The target is FlbD, a bacterial flagellar protein. Its binding site pairs an exposed strand edge with a neighbouring helix that carries both hydrophobic and basic side chains.

The target sequence is: MVLVHRLDGKGFYLNAEMVETVESTPDTVIVLSNGHRYIVAEPAEEVVARILSYRRLIAGAFNREPEAQEGR

The starting design is a minibinder of 85 residues: SEERRRFMRAVRELRRWLRNEFGMRALFVREYKPGGRVELIVFVEPEDGPPYYEPVRIRLPEGDFEEMKREVKEKAKEIVKKYRQ

Co-folded model of the target and the binder:
Amino acid sequence: MVLVHRLDGKGFYLNAEMVETVESTPDTVIVLSNGHRYIVAEPAEEVVARILSYRRLIAGAFNREPEAQEGR
Amino acid sequence: SEERRRFMRAVRELRRWLRNEFGMRALFVREYKPGGRVELIVFVEPEDGPPYYEPVRIRLPEGDFEEMKREVKEKAKEIVKKYRQ
Repeated sequence: MVLVHRLDGKGFYLNAEMVETVESTPDTVIVLSNGHRYIVAEPAEEVVARILSYRRLIAGAFNREPEAQEGR
Repeated sequence: SEERRRFMRAVRELRRWLRNEFGMRALFVREYKPGGRVELIVFVEPEDGPPYYEPVRIRLPEGDFEEMKREVKEKAKEIVKKYRQ
């Protein structure tokens, strides 16, 4: 899971394993492999850094997290 | 849009190919640059080893997705040779 924030500042967690693309238009849009899209406040570069950091932490680990959950 | 659907289809095809051929994952970043340019950044990393990535920057003035696929595949082969020997 990686923490991101909606445009209104509310935080939530996304399953980094499901992230397919990140778009910068100029809003950051995260597109999941199931087709769902989320607009987030973080710049695309920050989202990418968080996803890659998460993947490094769980390398070789078994992961069965939900698509998203509320966070702070 | 039809262009976005073609793009996503190409992305999924590349992700499957990378997994099947090399056991690698890819993250695709589509950036809209000033002046109407679009750039694609592809981060390629192993699924089950120490993570690394090599950003592949491809300028997309328009969506020739066959060219995009060819470039990503060639770069992935170079990365595998460089880091996996």

All structures and binding outcomes described here are computed, and none has been measured. In the starting model, the binder's first strand forms backbone hydrogen bonds with target Val22 and Ser24, while its first helix lies over target Glu20, Thr21 and Glu23. Its two strands and an adjoining loop meet the target helix from Val48 to Arg56. Each round alters the best design so far, and only improvements are carried forward.

The first round makes the change Arg25Asp in the first strand, where the arginine forms a salt bridge with target Glu17 and lies against the like-charged target Arg55. Modelling suggests better binding, and the change is kept. Asp25 has no stable partner, but binder Pro50 and Pro51 now rest on target Arg56 and Leu52, respectively. Relief of repulsion probably outweighs the lost salt bridge.

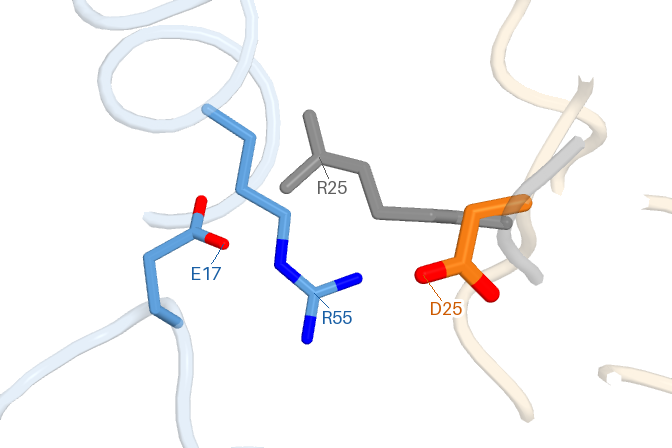
Arg25Asp is shown near target Glu17 and Arg55, with the old side chain gray, the new one orange and target residues blue. Only one of the repeated predictions is pictured each time, with dashes for its possible hydrogen bonds; the text follows the consensus of the predictions, so the two can differ.

Round two tries Arg30Tyr, at a strand residue that hydrogen-bonds through its backbone to target Val22 and Ser24 and leans on target Glu23. Applied to the best design so far, the change is predicted to disfavor binding strongly. No reliable bound arrangement emerges, so the contacts offer no explanation.

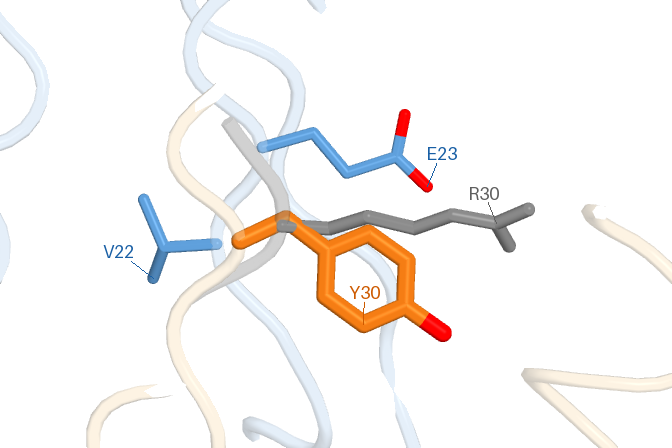
Arg30Tyr is shown with target Val22 and Glu23.

In round three, Pro51Glu replaces the loop proline resting on target Leu52. The resulting sequence is expected to bind far more loosely. It cannot be placed on the target with confidence, perhaps because the loop depends on the rigidity of proline.

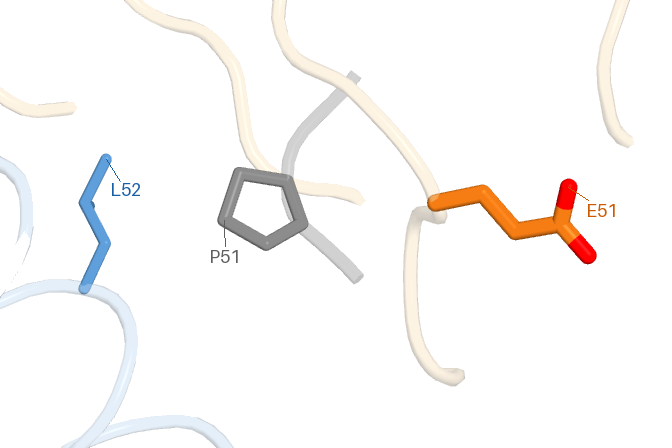
Pro51Glu is shown beside target Leu52.

Round four combines Arg4Tyr and Tyr32Pro. In the first helix, Arg4 forms a salt bridge with target Glu23 near the like-charged target Arg37; in the first strand, Tyr32 bonds to the backbone of target Ser24 and touches target Thr25. The variant is dropped, with much worse predicted binding. Tyr4 hydrogen-bonds to target Glu23 and Arg37, but Pro32 merely rests against target Ser24, and the loop contacts gained in the first round disappear. Proline has no amide hydrogen to donate, which may weaken the strand pairing, although this round does not separate the two changes.

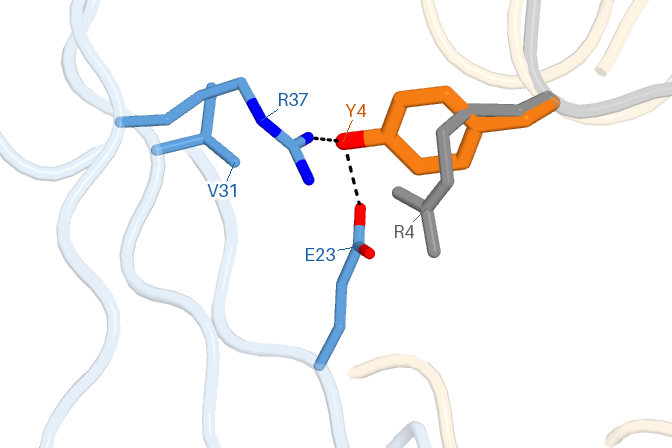
Arg4Tyr is shown with target Glu23, Val31 and Arg37.

Round five introduces Val11Tyr where the first helix sits against target Glu20 and Thr21. The calculation suggests much poorer binding. No dependable complex is found, and a plausible reading is that the ring is too large for the space valine occupies.

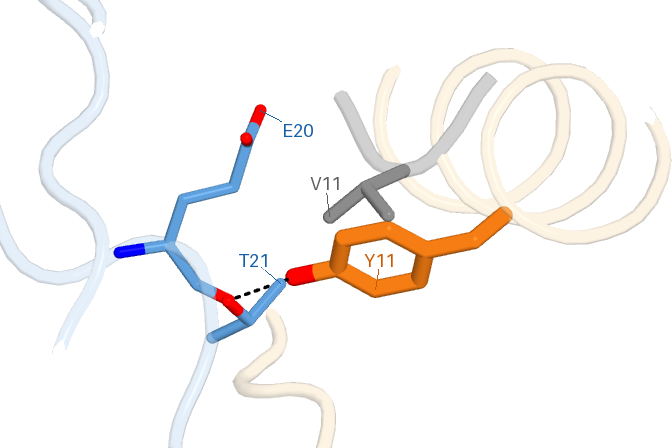
Val11Tyr is shown with target Glu20 and Thr21.

Glu31Arg, in round six, alters a strand residue that only grazes target Ser24. In the model, this change disfavors binding. Arg31 gains a salt bridge to target Glu45 and binder Tyr53 meets target Leu52, but binder Pro50 and Pro51 lose their contacts. The new charge pair apparently fails to repay the shift in the loop.

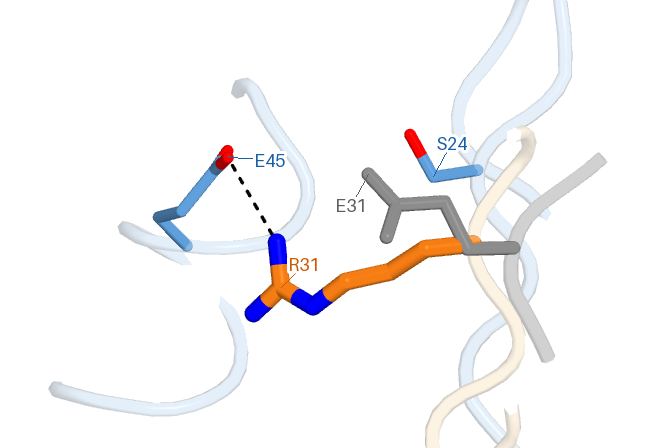
Glu31Arg is shown with target Ser24 and Glu45.

Round seven brings together Arg4Tyr, Arg30Tyr, Phe43Tyr and Pro50Ser. Both arginines contact target Glu23, Phe43 in the second strand covers target Val48 and Leu52, and Pro50 touches target Arg56. This sequence is predicted to bind more tightly, and all four changes are carried forward. Tyr4 hydrogen-bonds to target Glu23, Tyr30 preserves the strand pairing, Tyr43 covers the same patch, and Ser50 scarcely reaches target Arg56. Binder Phe7 and Glu31 settle onto target Thr21 and Ser24, while binder Pro51 leaves target Leu52. No single change can take the credit, but the contrast with round two suggests that the effect of Arg30Tyr depends on its surroundings.

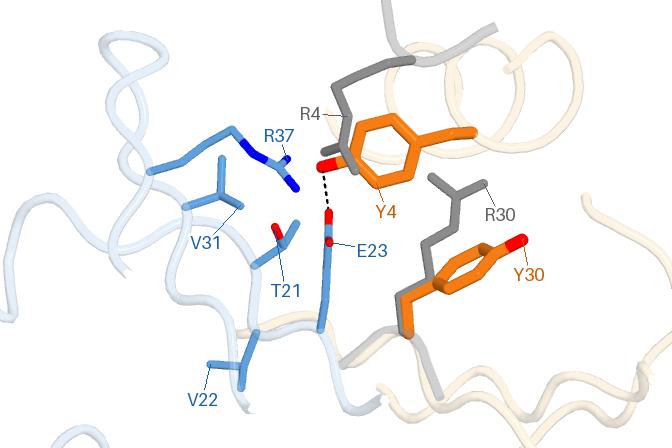
Arg30Tyr and Arg4Tyr are shown with target Thr21, Val22, Glu23, Val31 and Arg37.

Round eight makes Leu27Gly, Val29Tyr, Glu45Met and Tyr52Glu. In the first strand, Leu27 lies among target Val19, Val48, Ile51 and Leu52, and Val29 touches target Val22. Binder Glu45 and Tyr52 both contact target Leu52, the glutamate also pairing with target Arg55. The variant is discarded, as its computed binding is far worse. It has no convincing placement; stripping the leucine from a hydrophobic patch is one likely cause among several.

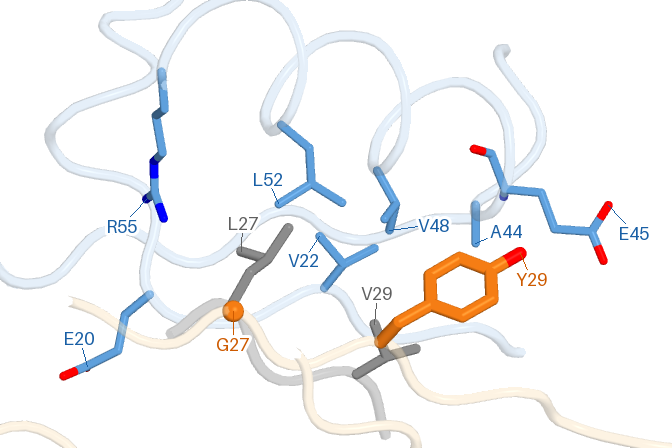
Leu27Gly and Val29Tyr are shown with target residues including Val22, Val48, Leu52 and Arg55.

In round nine, Pro51Gly replaces a loop residue that now only brushes target Arg56. Modelling points to much poorer binding. The complex becomes uncertain, as it does with glutamate here, which suggests that this proline matters more for loop shape than for direct contact.

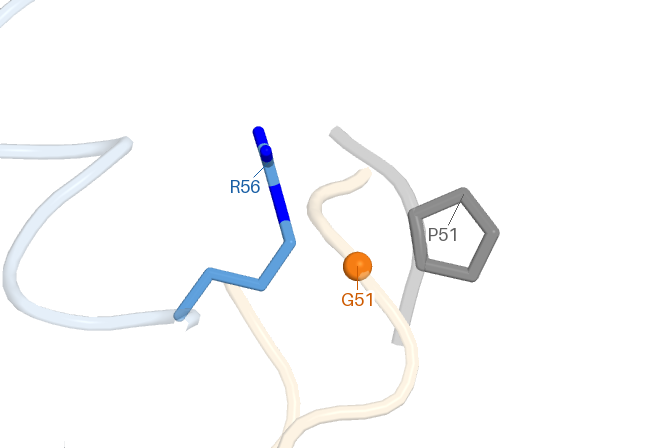
Pro51Gly is shown beside target Arg56.

Round ten tests Tyr52Pro at the next loop position, where the binder's tyrosine lies on target Leu52. The change is predicted to favor binding and is retained. Pro52 makes only a glancing contact with target Arg56, so packing does not explain the gain; consecutive prolines may stiffen the loop in a useful shape.

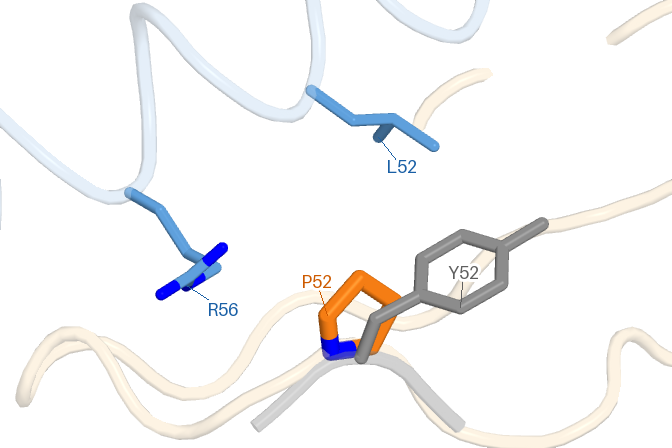
Tyr52Pro is shown with target Leu52 and Arg56.

Round eleven applies Phe7Glu to the helix residue resting on target Thr21. The new sequence is expected to bind more loosely. Glu7 finds no lasting partner, and binder Tyr4 and Glu31 lose their contacts, although binder Val29 and Tyr30 reach target Val48 and Thr21. The ring probably helps seat the helix, whereas a carboxylate is ill suited to this acidic stretch of the target.

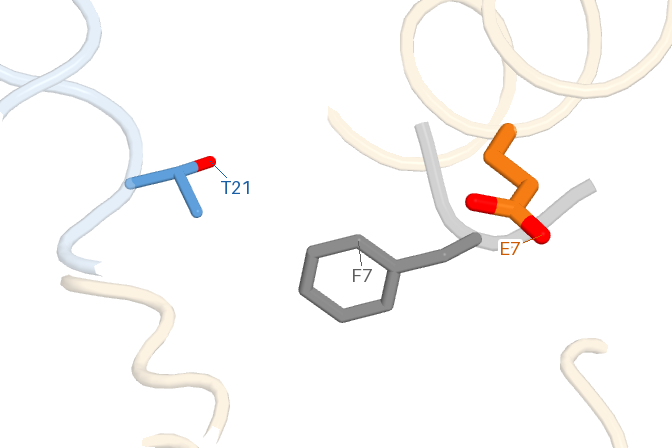
Phe7Glu is shown beside target Thr21.

In round twelve, Val29Ile enlarges a strand residue in faint contact with target Val22 and Val48. The variant is set aside, with far worse modelled binding. Ile29 does pack against target Val48, and the contacts leave so large a loss unexplained.

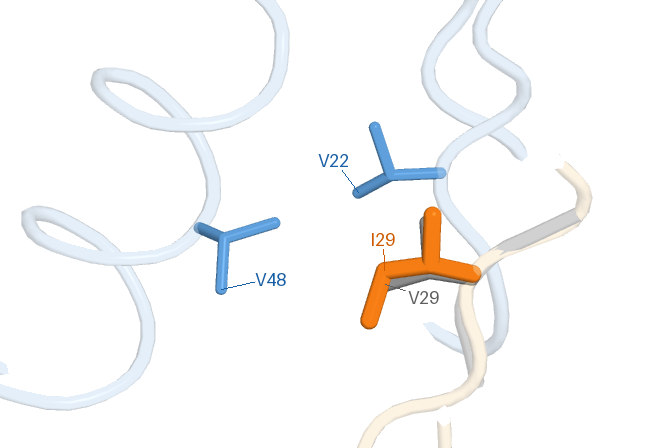
Val29Ile is shown with target Val22 and Val48.

Round thirteen makes Phe28Ser, at a strand position whose backbone pairs with target Glu20 and Val22. The prediction is for much poorer binding. Ser28 keeps those bonds and touches target Thr21, yet binder Phe7 and Val11 lose their packing on target Thr21 and Glu20, and binder Tyr43 shifts from target Val48 to Arg55. The phenyl ring may therefore brace the surrounding interface.

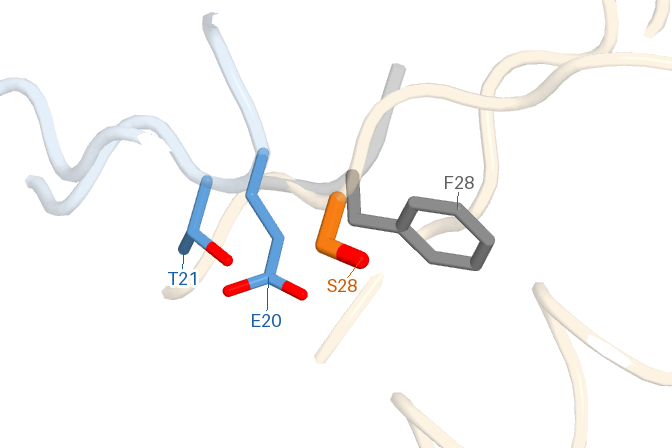
Phe28Ser is shown with target Glu20 and Thr21.

Round fourteen combines Tyr30Trp, Tyr32Asn, Glu45Trp and Gly49Asp. The tyrosines pair with the target strand, binder Glu45 contacts target Leu52 and Arg55, and Gly49 in the loop skims target Arg56 and Ala59. Together the changes are computed to disfavor binding heavily. Trp30 keeps its backbone bonds and Asp49 remains peripheral, but Asn32 loses the bond to target Ser24, and Trp45 lies against target Arg55 without a salt bridge. Binder Leu27 also parts from target Ile51. Any of these losses could contribute.

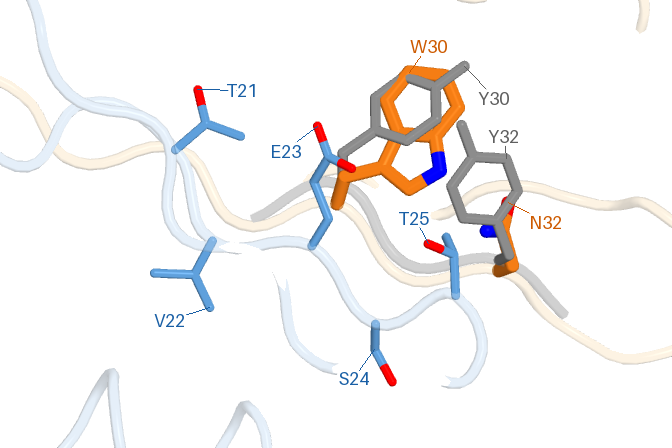
Tyr30Trp and Tyr32Asn are shown along target Thr21 to Thr25.

Round fifteen tries Tyr32Pro alone, replacing the residue that bonds to target Ser24 and rests on target Thr25. This sequence is predicted to bind less tightly. Pro32 retains the packing but not the backbone hydrogen bond. Both earlier variants at this position lose the same bond, which supports the inference that it matters.

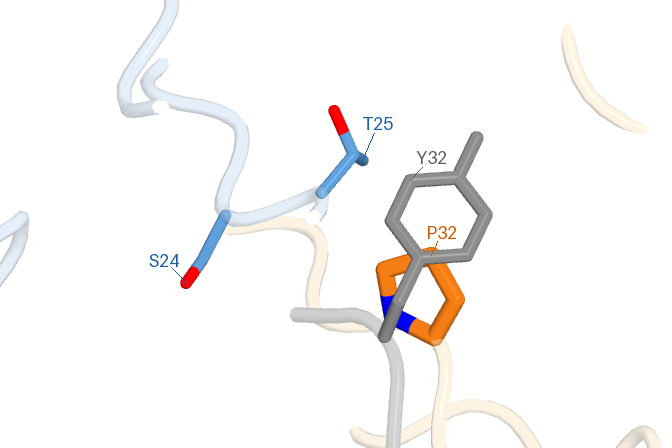
Tyr32Pro is shown with target Ser24 and Thr25.

Round sixteen pairs Glu31Ile with Lys77Glu. Binder Glu31 lies against target Ser24, while Lys77, in the second helix, has no persistent target contact. The variant is kept, with better predicted binding. Ile31 still touches target Ser24, and Glu77 gains no partner. Isoleucine suits a strand and removes a negative charge that starts out near target Glu45, but the contributions of the two changes cannot be separated.

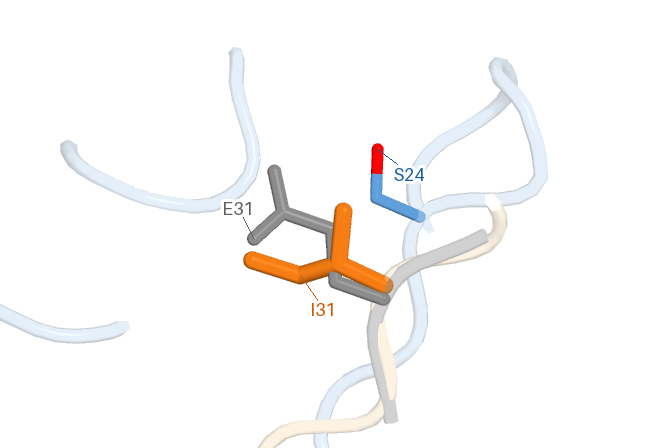
Glu31Ile is shown beside target Ser24.

In round seventeen, Phe7Asp and Tyr43Asp replace the ring on target Thr21 and the ring over target Val48 and Leu52. Modelling suggests far poorer binding. No trustworthy complex results, probably because short, charged side chains cannot supply the packing of one or both rings.

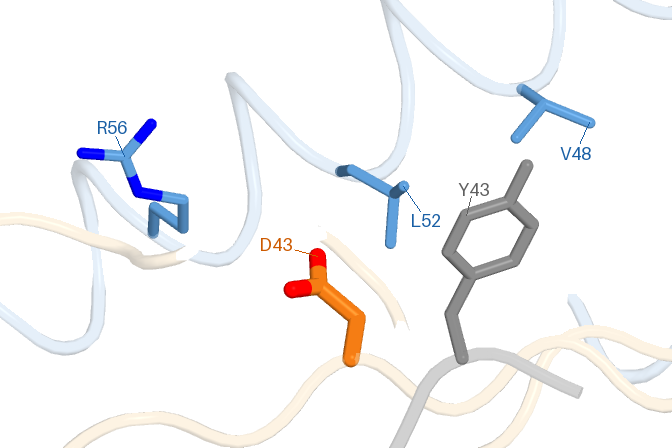
Tyr43Asp is shown with target Val48, Leu52 and Arg56.

Round eighteen makes Arg15Glu in the first helix, where the arginine lies along target Glu20 and forms a salt bridge with it. Applied to the best design so far, the change sharply disfavors predicted binding. The binder has no well-defined position, consistent with an attraction having become a repulsion.

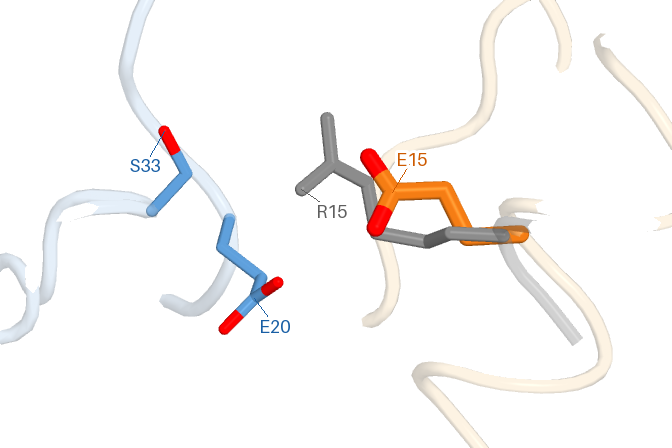
Arg15Glu is shown with target Glu20 and Ser33.

Round nineteen joins Phe7Ile and Pro52Thr. Binder Phe7 rests on target Thr21, and binder Pro52 by now lies against target Leu52 and Arg56. The sequence is expected to bind much more loosely. Its placement is uncertain, and the cause could be the missing ring, a more flexible loop, or both.

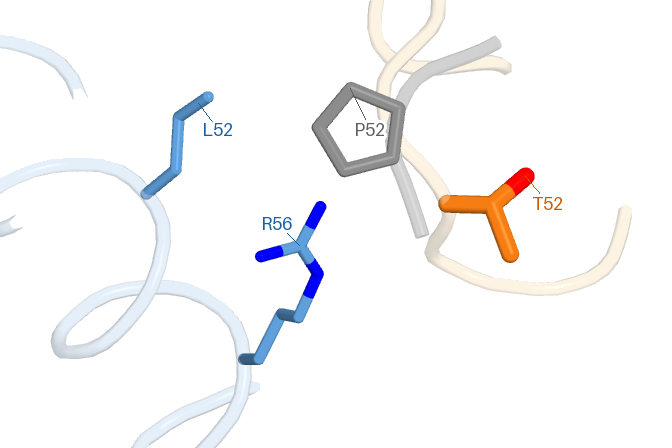
Pro52Thr is shown with target Leu52 and Arg56.

The best design overall is that of round sixteen, which carries Arg4Tyr, Arg25Asp, Arg30Tyr, Glu31Ile, Phe43Tyr, Pro50Ser, Tyr52Pro and Lys77Glu. It is predicted to bind far better than the starting design, and its interface is modelled with confidence.

Its sequence is: SEEYRRFMRAVRELRRWLRNEFGMDALFVYIYKPGGRVELIVYVEPEDGSPPYEPVRIRLPEGDFEEMKREVKEKAEEIVKKYRQ

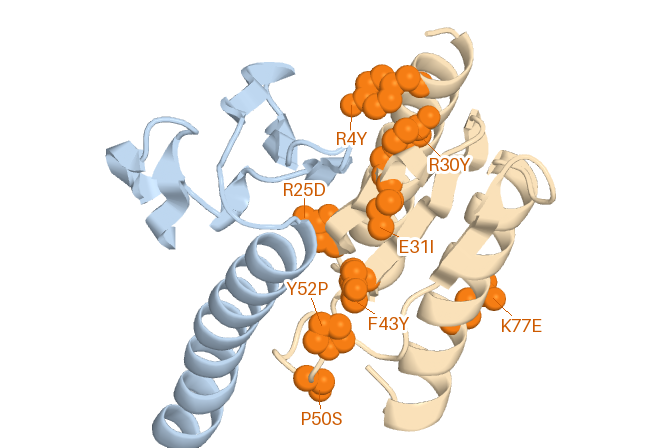
The whole final complex is shown with the target pale blue, the binder pale orange and side chains that differ from the start as orange spheres.

Against FlbD, the predictions favor a binder strand whose backbone at positions 28, 30 and 32 pairs with target Glu20, Val22 and Ser24, with phenylalanine at 28 and valine at 29. On the binder helix, they favor arginines at 12 and 15 facing target Glu20, a compact residue at 11 and an aromatic ring at 7 over target Thr21. The hydrophobic face of the target helix is covered by binder Leu27 and an aromatic residue at 43, with binder Glu45 pairing with target Arg55 and prolines at binder positions 51 and 52 alongside. Binder Tyr4, Tyr30 and Ile31 are supported only in combination with other changes.

The predictions argue against a positive charge at binder position 25 beside target Arg55, arginine at 31, acidic residues at 7 or 15, and added bulk at 11 or 29. They also disfavor replacing the proline at 51, and any change at 32 that gives up the backbone hydrogen bond to target Ser24.